Interviewer: The target is a PRC-barrel domain-containing protein from an Actinomycetes bacterium: MRLREAYGRKVVSTDDAKTIGRLEAFVIDAERRSVVGLRLAKVQGDRPFLSWSDLQGFGADAVTVPGAGVLRLATGEAEERAASKGFQPIGKLVLSEWGTVLGKVEDVDFDEGSGALVGFDLGAAGSVASDRLLGLGSYAVVVRDVPPGETAPGGP

The starting minibinder has 76 residues: SRLRGEFVREVVFWVAELENPDSEVVEQINEAVQGFLREPGKAKEYVARIRRLLEKLGWGESSRKIARLIRELEAQ

Predicted starting complex, target first:
């Protein structure tokens, strides 16, 4: 599933069939290379966070949870930062670990069953598989690459 | 060498964590890093240039890992 397509998606509690919010941001763990949480807009109250493990499903029409009771505060400053606009991956510069500019993130593919990242789409610059992800910073995404002067097997 | 590779990666990761940096200075850092890797005979010149550029972005010796790597590279 594409991150761009998922933004604004309704989040529905299945216990009462009510919309409890809309997907506003992804919480991505760069070390695990996975979506580990979501931040919602338009929630009742002051608990806009969900853990990925509390989802019943990530569907094309709605994200489902068992009830509004799974909504929580951020677990700490790191999660608040990861959910901030400055840490969302779309639009970020992509650097190799050697300082080479590879492009910008146009979109991200993730597995809607597990939350695992699949790859970064750089548009005309190609794509980068998620197993190359080394870090997701406020300025740039850093990815593994061959050192300069060695033959790259292909792609950015 | 391992030292050169470690230095480059620490610089790149430090830059990647900056908030709204001057993009022209970041571009100059990336170019200097490429030159550092390409021209090992000029390593000290590139280290000095990279240090000056990092300082323009607010880097200081409180970033102990990069500071240690600079000292080790300058001692070669």
């Amino acid at each position: 599933m594409r991150l761009r397509e998922a933004y604004g998606r309704k989040v529905v509690s299945t216990d009462d069939a009510k919309t409890i919010g809309r997907l506003e941001a992804f919480v991505i763990d760069a070390e695990r290379r996975s979506v580990v949480g979501l931040r919602l807009a338009k929630v009742q109250g002051d608990r806009p966070f969900l853990s990925w493990s509390d989802l019943q499903g990530f569907g094309a029409d709605a994200v489902t949870v068992p009830g509004a009771g799974v909504l929580r505060l951020a677990t700490g400053e790191a999660e608040e930062r990861a959910a901030s606009k400055g840490f969302q991956p779309i639009g970020k510069l992509v650097l190799s670990e050697w300082g080479t500019v590879l492009g910008k993130v146009e979109d991200v593919d993730f597995d809607e069953g597990s939350g695992a990242l699949v790859g970064f789409d750089l548009g005309a610059a190609g794509s980068v598989a998620s197993d190359r992800l080394l870090g997701l910073g406020s300025y740039a995404v850093v990815v593994r690459d061959v050192p300069p002067g060695e033959t790259a097997p292909g792609g950015p | 060498s391992r030292l050169r590779g470690e230095f480059v990666r620490e610089v790149v990761f430090w830059v990647a964590e900056l908030e709204n940096p001057d993009s022209e200075v970041v571009e100059q850092i990336n170019e200097a890093v490429q030159g550092f890797l390409r021209e090992p005979g000029k390593a000290k010149e590139y280290v000095a240039r990279i240090r000056r550029l990092l300082e323009k972005l607010g880097w200081g010796e409180s970033s102990r890992k990069i500071a240690r790597l600079i000292r080790e590279l300058e001692a070669q």

Where do they meet?

Designer: Two binder helices and their connecting loop cover the target's strand residues Leu95, Leu134, Ala140 and Val142, and its loops bearing Trp98, Tyr139 and Pro148. Residues numbered above 76 are always the target's. All structures and binding changes here come from computational modelling, not measurement.

Interviewer: What does V8M do, where binder Val8 rests against target Trp98?

Designer: It is predicted to weaken binding sharply. Methionine only grazes Glu97 and Trp98, and its longer side chain may fit poorly.

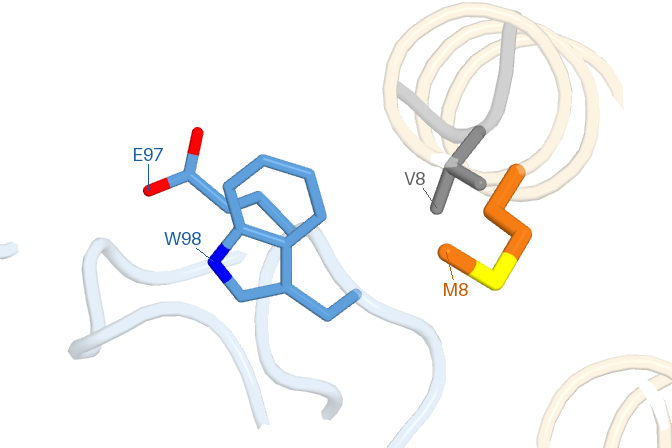
V8M beside Glu97 and Trp98, with the old side chain gray, the new orange and target residues blue. Here and below, any dashes link polar atoms that lie close in one sampled model; the text goes by what most predictions agree on, which may be fewer bonds.

Interviewer: And F13M, A16V, L18F and P21S together? Phe13 touches target Leu134 and Val142, Ala16 and Leu18 hydrogen-bond to the Ser138 loop, and Pro21 meets Tyr139.

Designer: Predicted binding is far weaker. No reliable pose emerges, so contacts cannot identify the cause.

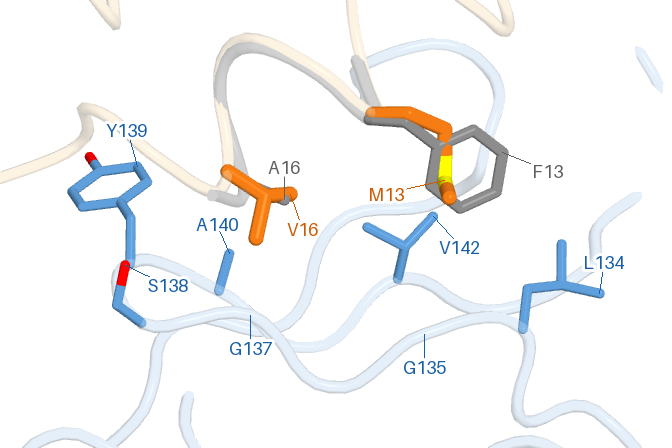
A16V and F13M overlaid on the parent's pose, near target Leu134, Ala140 and Val142.

Interviewer: What about E19L, N30Y, V33L and Q34T? Gln34 hydrogen-bonds to target Trp98 and Thr100; the others only brush the target.

Designer: This variant is predicted to weaken binding greatly. Leu19 meets Ser138 and Tyr30 meets Leu95 and Gly99, but positions 33 and 34 lose contact, which may outweigh those gains.

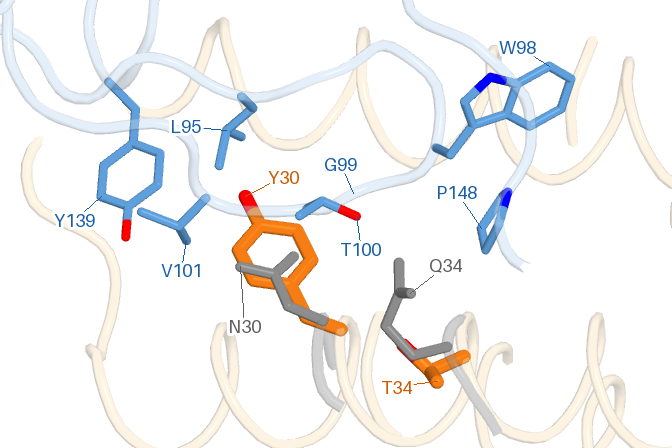
N30Y and Q34T near target Leu95, Trp98 and Thr100.

Interviewer: How about V15I, A16K, E17D and P21Y, all at residues contacting the target's Ser138 to Ala140 stretch?

Designer: Modelled binding falls steeply, and the pose is uncertain. Lysine may crowd the backbone pairing at position 16, though no substitution is isolated.

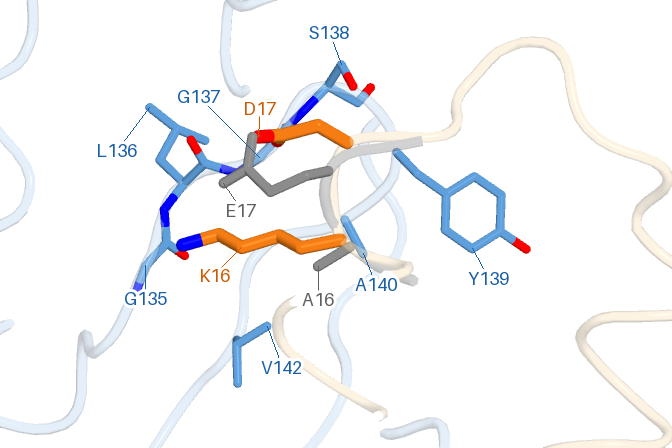
A16K and E17D overlaid on the parent's pose, near target Ser138 and Ala140.

Interviewer: Suppose E17D comes with Q34V? Glu17's backbone bonds to target Ser138, and Gln34 to Trw98 and Thr100.

Designer: The pair is predicted to strengthen binding and enters the parent sequence, on which later variants build. Asp17 adds a side-chain hydrogen bond to Ser138's backbone, and Val34 trades polar bonds for nonpolar contact with Pro148. Either could help, although Leu18 loses its backbone bond to Tyr139.

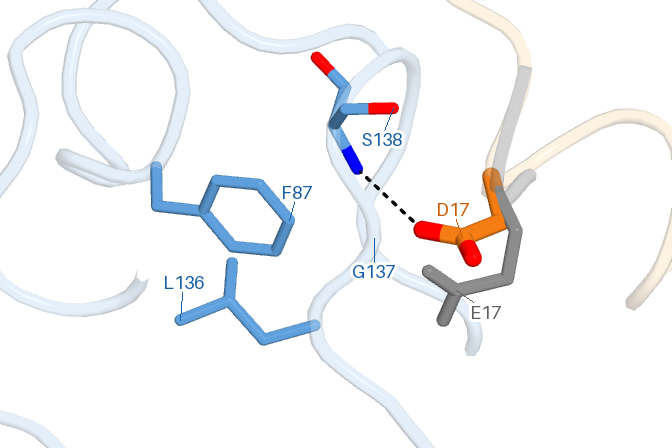
E17D beside target Gly137 and Ser138.

Interviewer: What of V8T with V12M? Val8 touches target Trp98, while Val12 sits against Leu95, Glu97 and Val142.

Designer: Much weaker binding is predicted. Thr8 hardly reaches Trp98, and Met12 exchanges Val142 for Gly99. Despite new salt bridges elsewhere, methionine may be too long here, but the two effects cannot be separated.

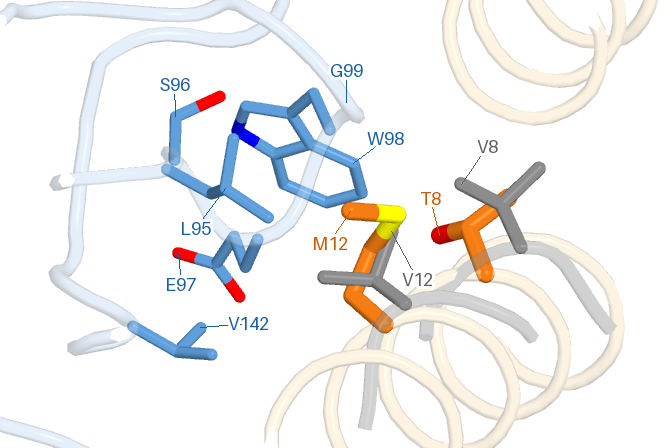
V12M and V8T near target Leu95, Trp98 and Val142.

Interviewer: And V33S with R38K? Val33 skims target Trp98 and Gly99, and Arg38 lies against Pro148.

Designer: Predicted binding holds steady, so the parent sequence stays. Ser33 remains peripheral, and lysine keeps the Pro148 contact, probably through a similar hydrocarbon stem.

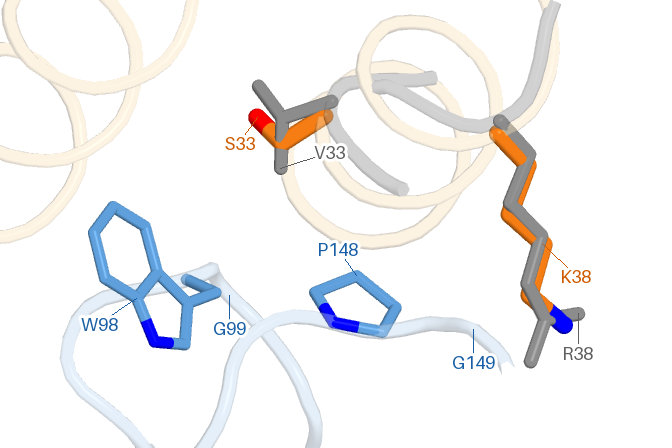
R38K and V33S near target Trp98 and Pro148.

Interviewer: Binder Gly5 scarcely reaches target Trp98. What does G5F do?

Designer: It is predicted to strengthen binding and is carried forward. Phe5 lies against Trp98 and Pro147, whose rings plausibly suit an aromatic partner. Binder Arg4 also gains a salt bridge to Glu150.

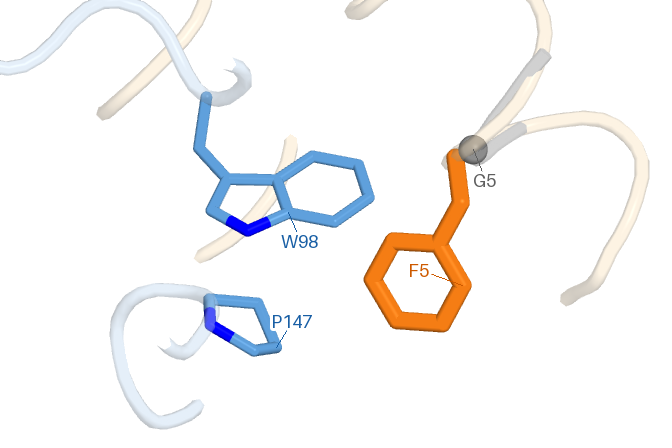
G5F beside target Trp98 and Pro147.

Interviewer: What about V12T, at the valine touching target Leu95, Glu97 and Val142?

Designer: Computed binding is essentially unchanged, and the variant is set aside. Threonine keeps those contacts and hydrogen-bonds to the Glu97 and Gly99 backbones, perhaps just repaying the cost of burying its hydroxyl.

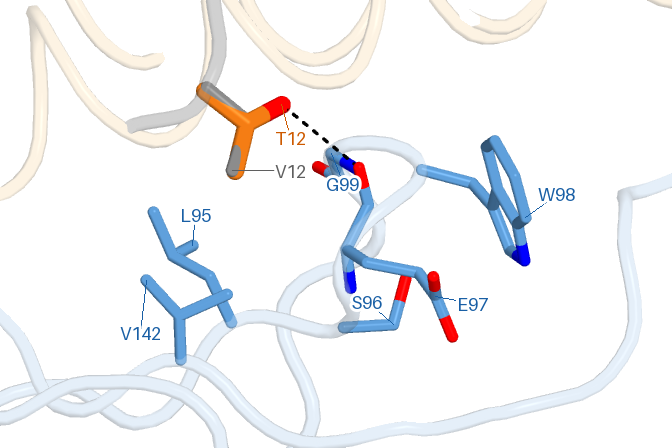
V12T among target Leu95, Glu97, Gly99 and Val142.

Interviewer: And L18K, where leucine's backbone bonds to target Ser138?

Designer: That alone is predicted to weaken binding severely, leaving no dependable pose. A backbone contact doesn't explain this; leucine may support the binder's own loop.

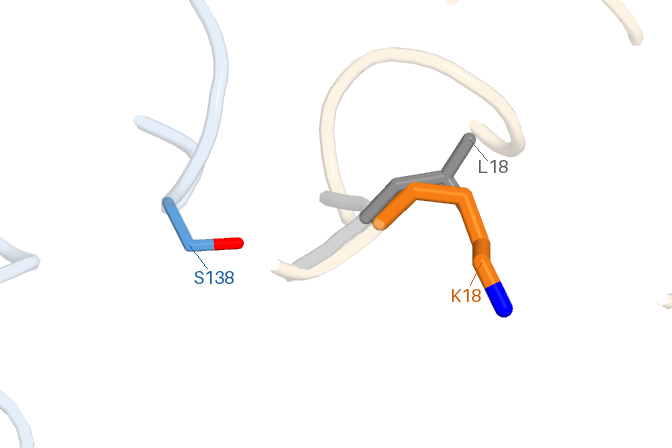
L18K overlaid on the parent's pose, beside target Ser138.

Interviewer: Binder Glu27 has no stable target contact. What happens with E27R?

Designer: Predicted binding stays level, and the parent sequence stands. Arginine makes no lasting contact either, though binder Asn30 settles against Gly99.

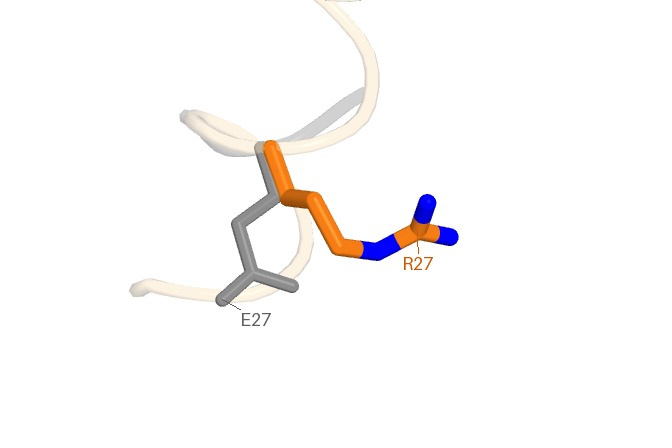
E27R, with no target residue close enough to draw.

Interviewer: What if V8A, V12T, E27R and N30L come together? Val8 touches target Trp98, Val12 the Leu95 patch, and Glu27 nothing steadily; Asn30 grazes Leu95, Gly99 and Val101.

Designer: Stronger binding is predicted, and all four join the parent sequence. Leu30 covers Leu95 and Gly99, Thr12 bonds to Gly99's backbone, and Ala8 only brushes Glu97 and Trp98. V12T and E27R are neutral alone, so leucine's nonpolar packing is a plausible cause, but V8A or the combination could matter.

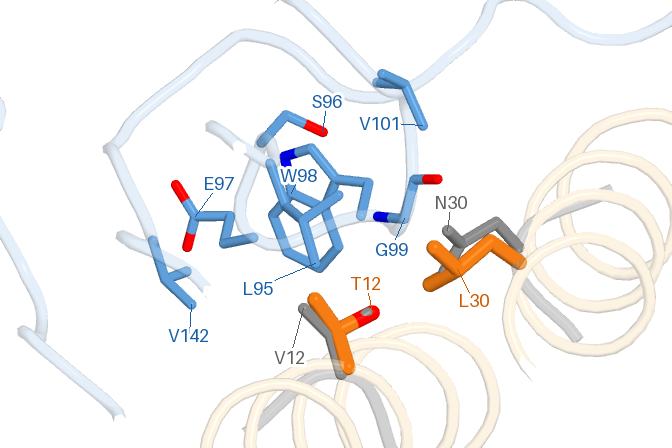
V12T and N30L near target Leu95 and Gly99.

Interviewer: How do F5Y and A16I fare? Phe5 contacts target Trp98 and Pro147; Ala16 touches Ala140 and pairs with the backbone from Ser138 to Ala140.

Designer: They are predicted to weaken binding markedly. Tyr5 keeps both contacts. Ile16 reaches Gly137 and Val142 but loses the Ala140 hydrogen bond, and binder Glu19 loses a salt bridge to Arg81. Bulk at 16 may pry the backbones apart.

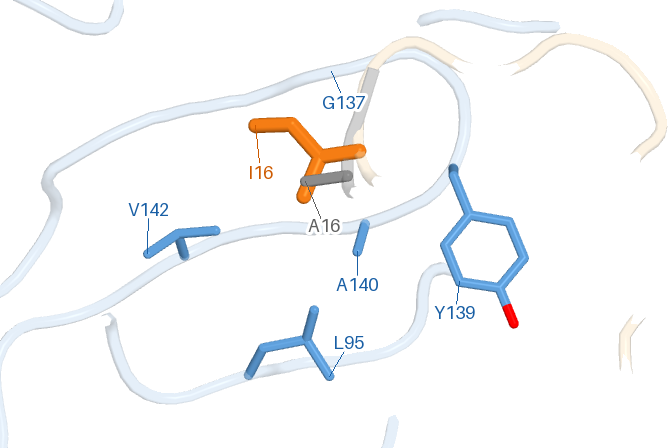
A16I among target Gly137, Ala140 and Val142.

Interviewer: And T12V with Q28E? Thr12 touches target Leu95 and Glu97 and bonds to Gly99; Gln28 has no regular partner.

Designer: There is no appreciable change in predicted binding, so neither is kept. Valine gives up the hydrogen bond but contacts Trp98 and Val142, apparently an even trade. Glu28 stays off the interface.

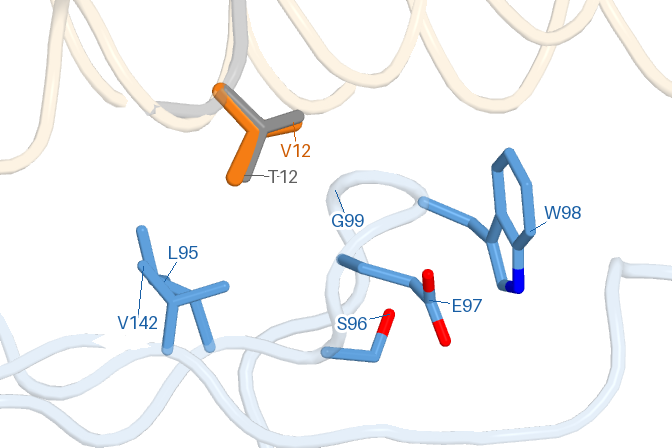
T12V near target Trp98, Gly99 and Val142.

Interviewer: What about F13E and E19Y? Phe13 covers target Leu134 and Val142, and Glu19 pairs with Arg81.

Designer: The model predicts weaker binding. Glu13 leaves the hydrophobic patch, which probably disfavors a charge, while Tyr19 touches Ser138 in place of the salt bridge. Either loss could be responsible.

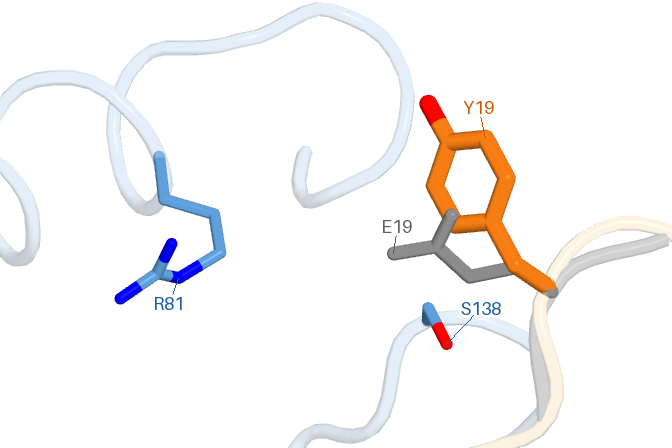
E19Y beside target Arg81 and Ser138.

Interviewer: And P21Y with L37K? Pro21 rests on target Tyr139, and Leu37 on Trp98 and Pro148.

Designer: Binding is predicted to weaken greatly. Tyr21 loses Tyr139, and Lys37 keeps Trp98 but swaps Pro148 for a salt bridge with Asp145. Binder Phe5 also slips off Pro147. The new charge pair seemingly cannot replace the lost packing.

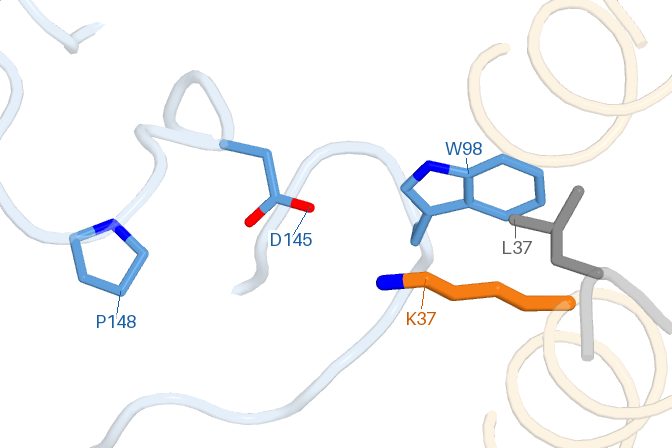
L37K near target Trp98, Asp145 and Pro148.

Interviewer: What does F5Y do alone, at the ring touching target Trp98 and Pro147?

Designer: It leaves predicted binding about the same and is not adopted. Tyrosine preserves both contacts, which points to A16I as the likely problem in the earlier pair.

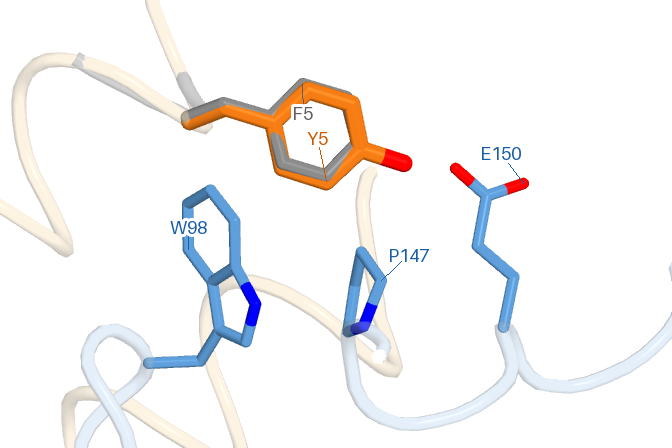
F5Y beside target Trp98 and Pro147.

Interviewer: Which design comes out best overall?

Designer: The one carrying G5F, V8A, V12T, E17D, E27R, N30L and Q34V, predicted to bind far more strongly than the start: SRLRFEFAREVTFWVADLENPDSEVVRQILEAVVGFLREPGKAKEYVARIRRLLEKLGWGESSRKIARLIRELEAQ

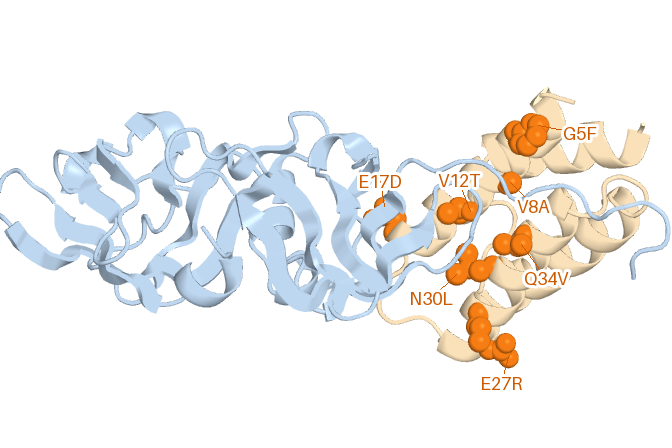
The final complex, with the target pale blue, the binder pale orange and substituted side chains as orange spheres.

Interviewer: What does this target want from a binder?

Designer: The predictions favor nonpolar cover around the target's Trp98, Pro147 and Pro148: an aromatic ring at binder position 5 and, on evidence from combined substitutions, valine at 34 and leucine at 37. Over the target's strands, they favor valine or threonine at 12, phenylalanine at 13 and probably leucine at 30. Along its Ser138 loop, they favor a small Ala16 for backbone pairing, with Asp17, Leu18 and Pro21, plus Glu19 facing Arg81.

They disfavor methionine at 8, lysine at 18, bulk at 16 and, less certainly, charges at 13 or 37. Extra hydrogen bonds or salt bridges do not reliably improve predicted binding, especially when packing is lost.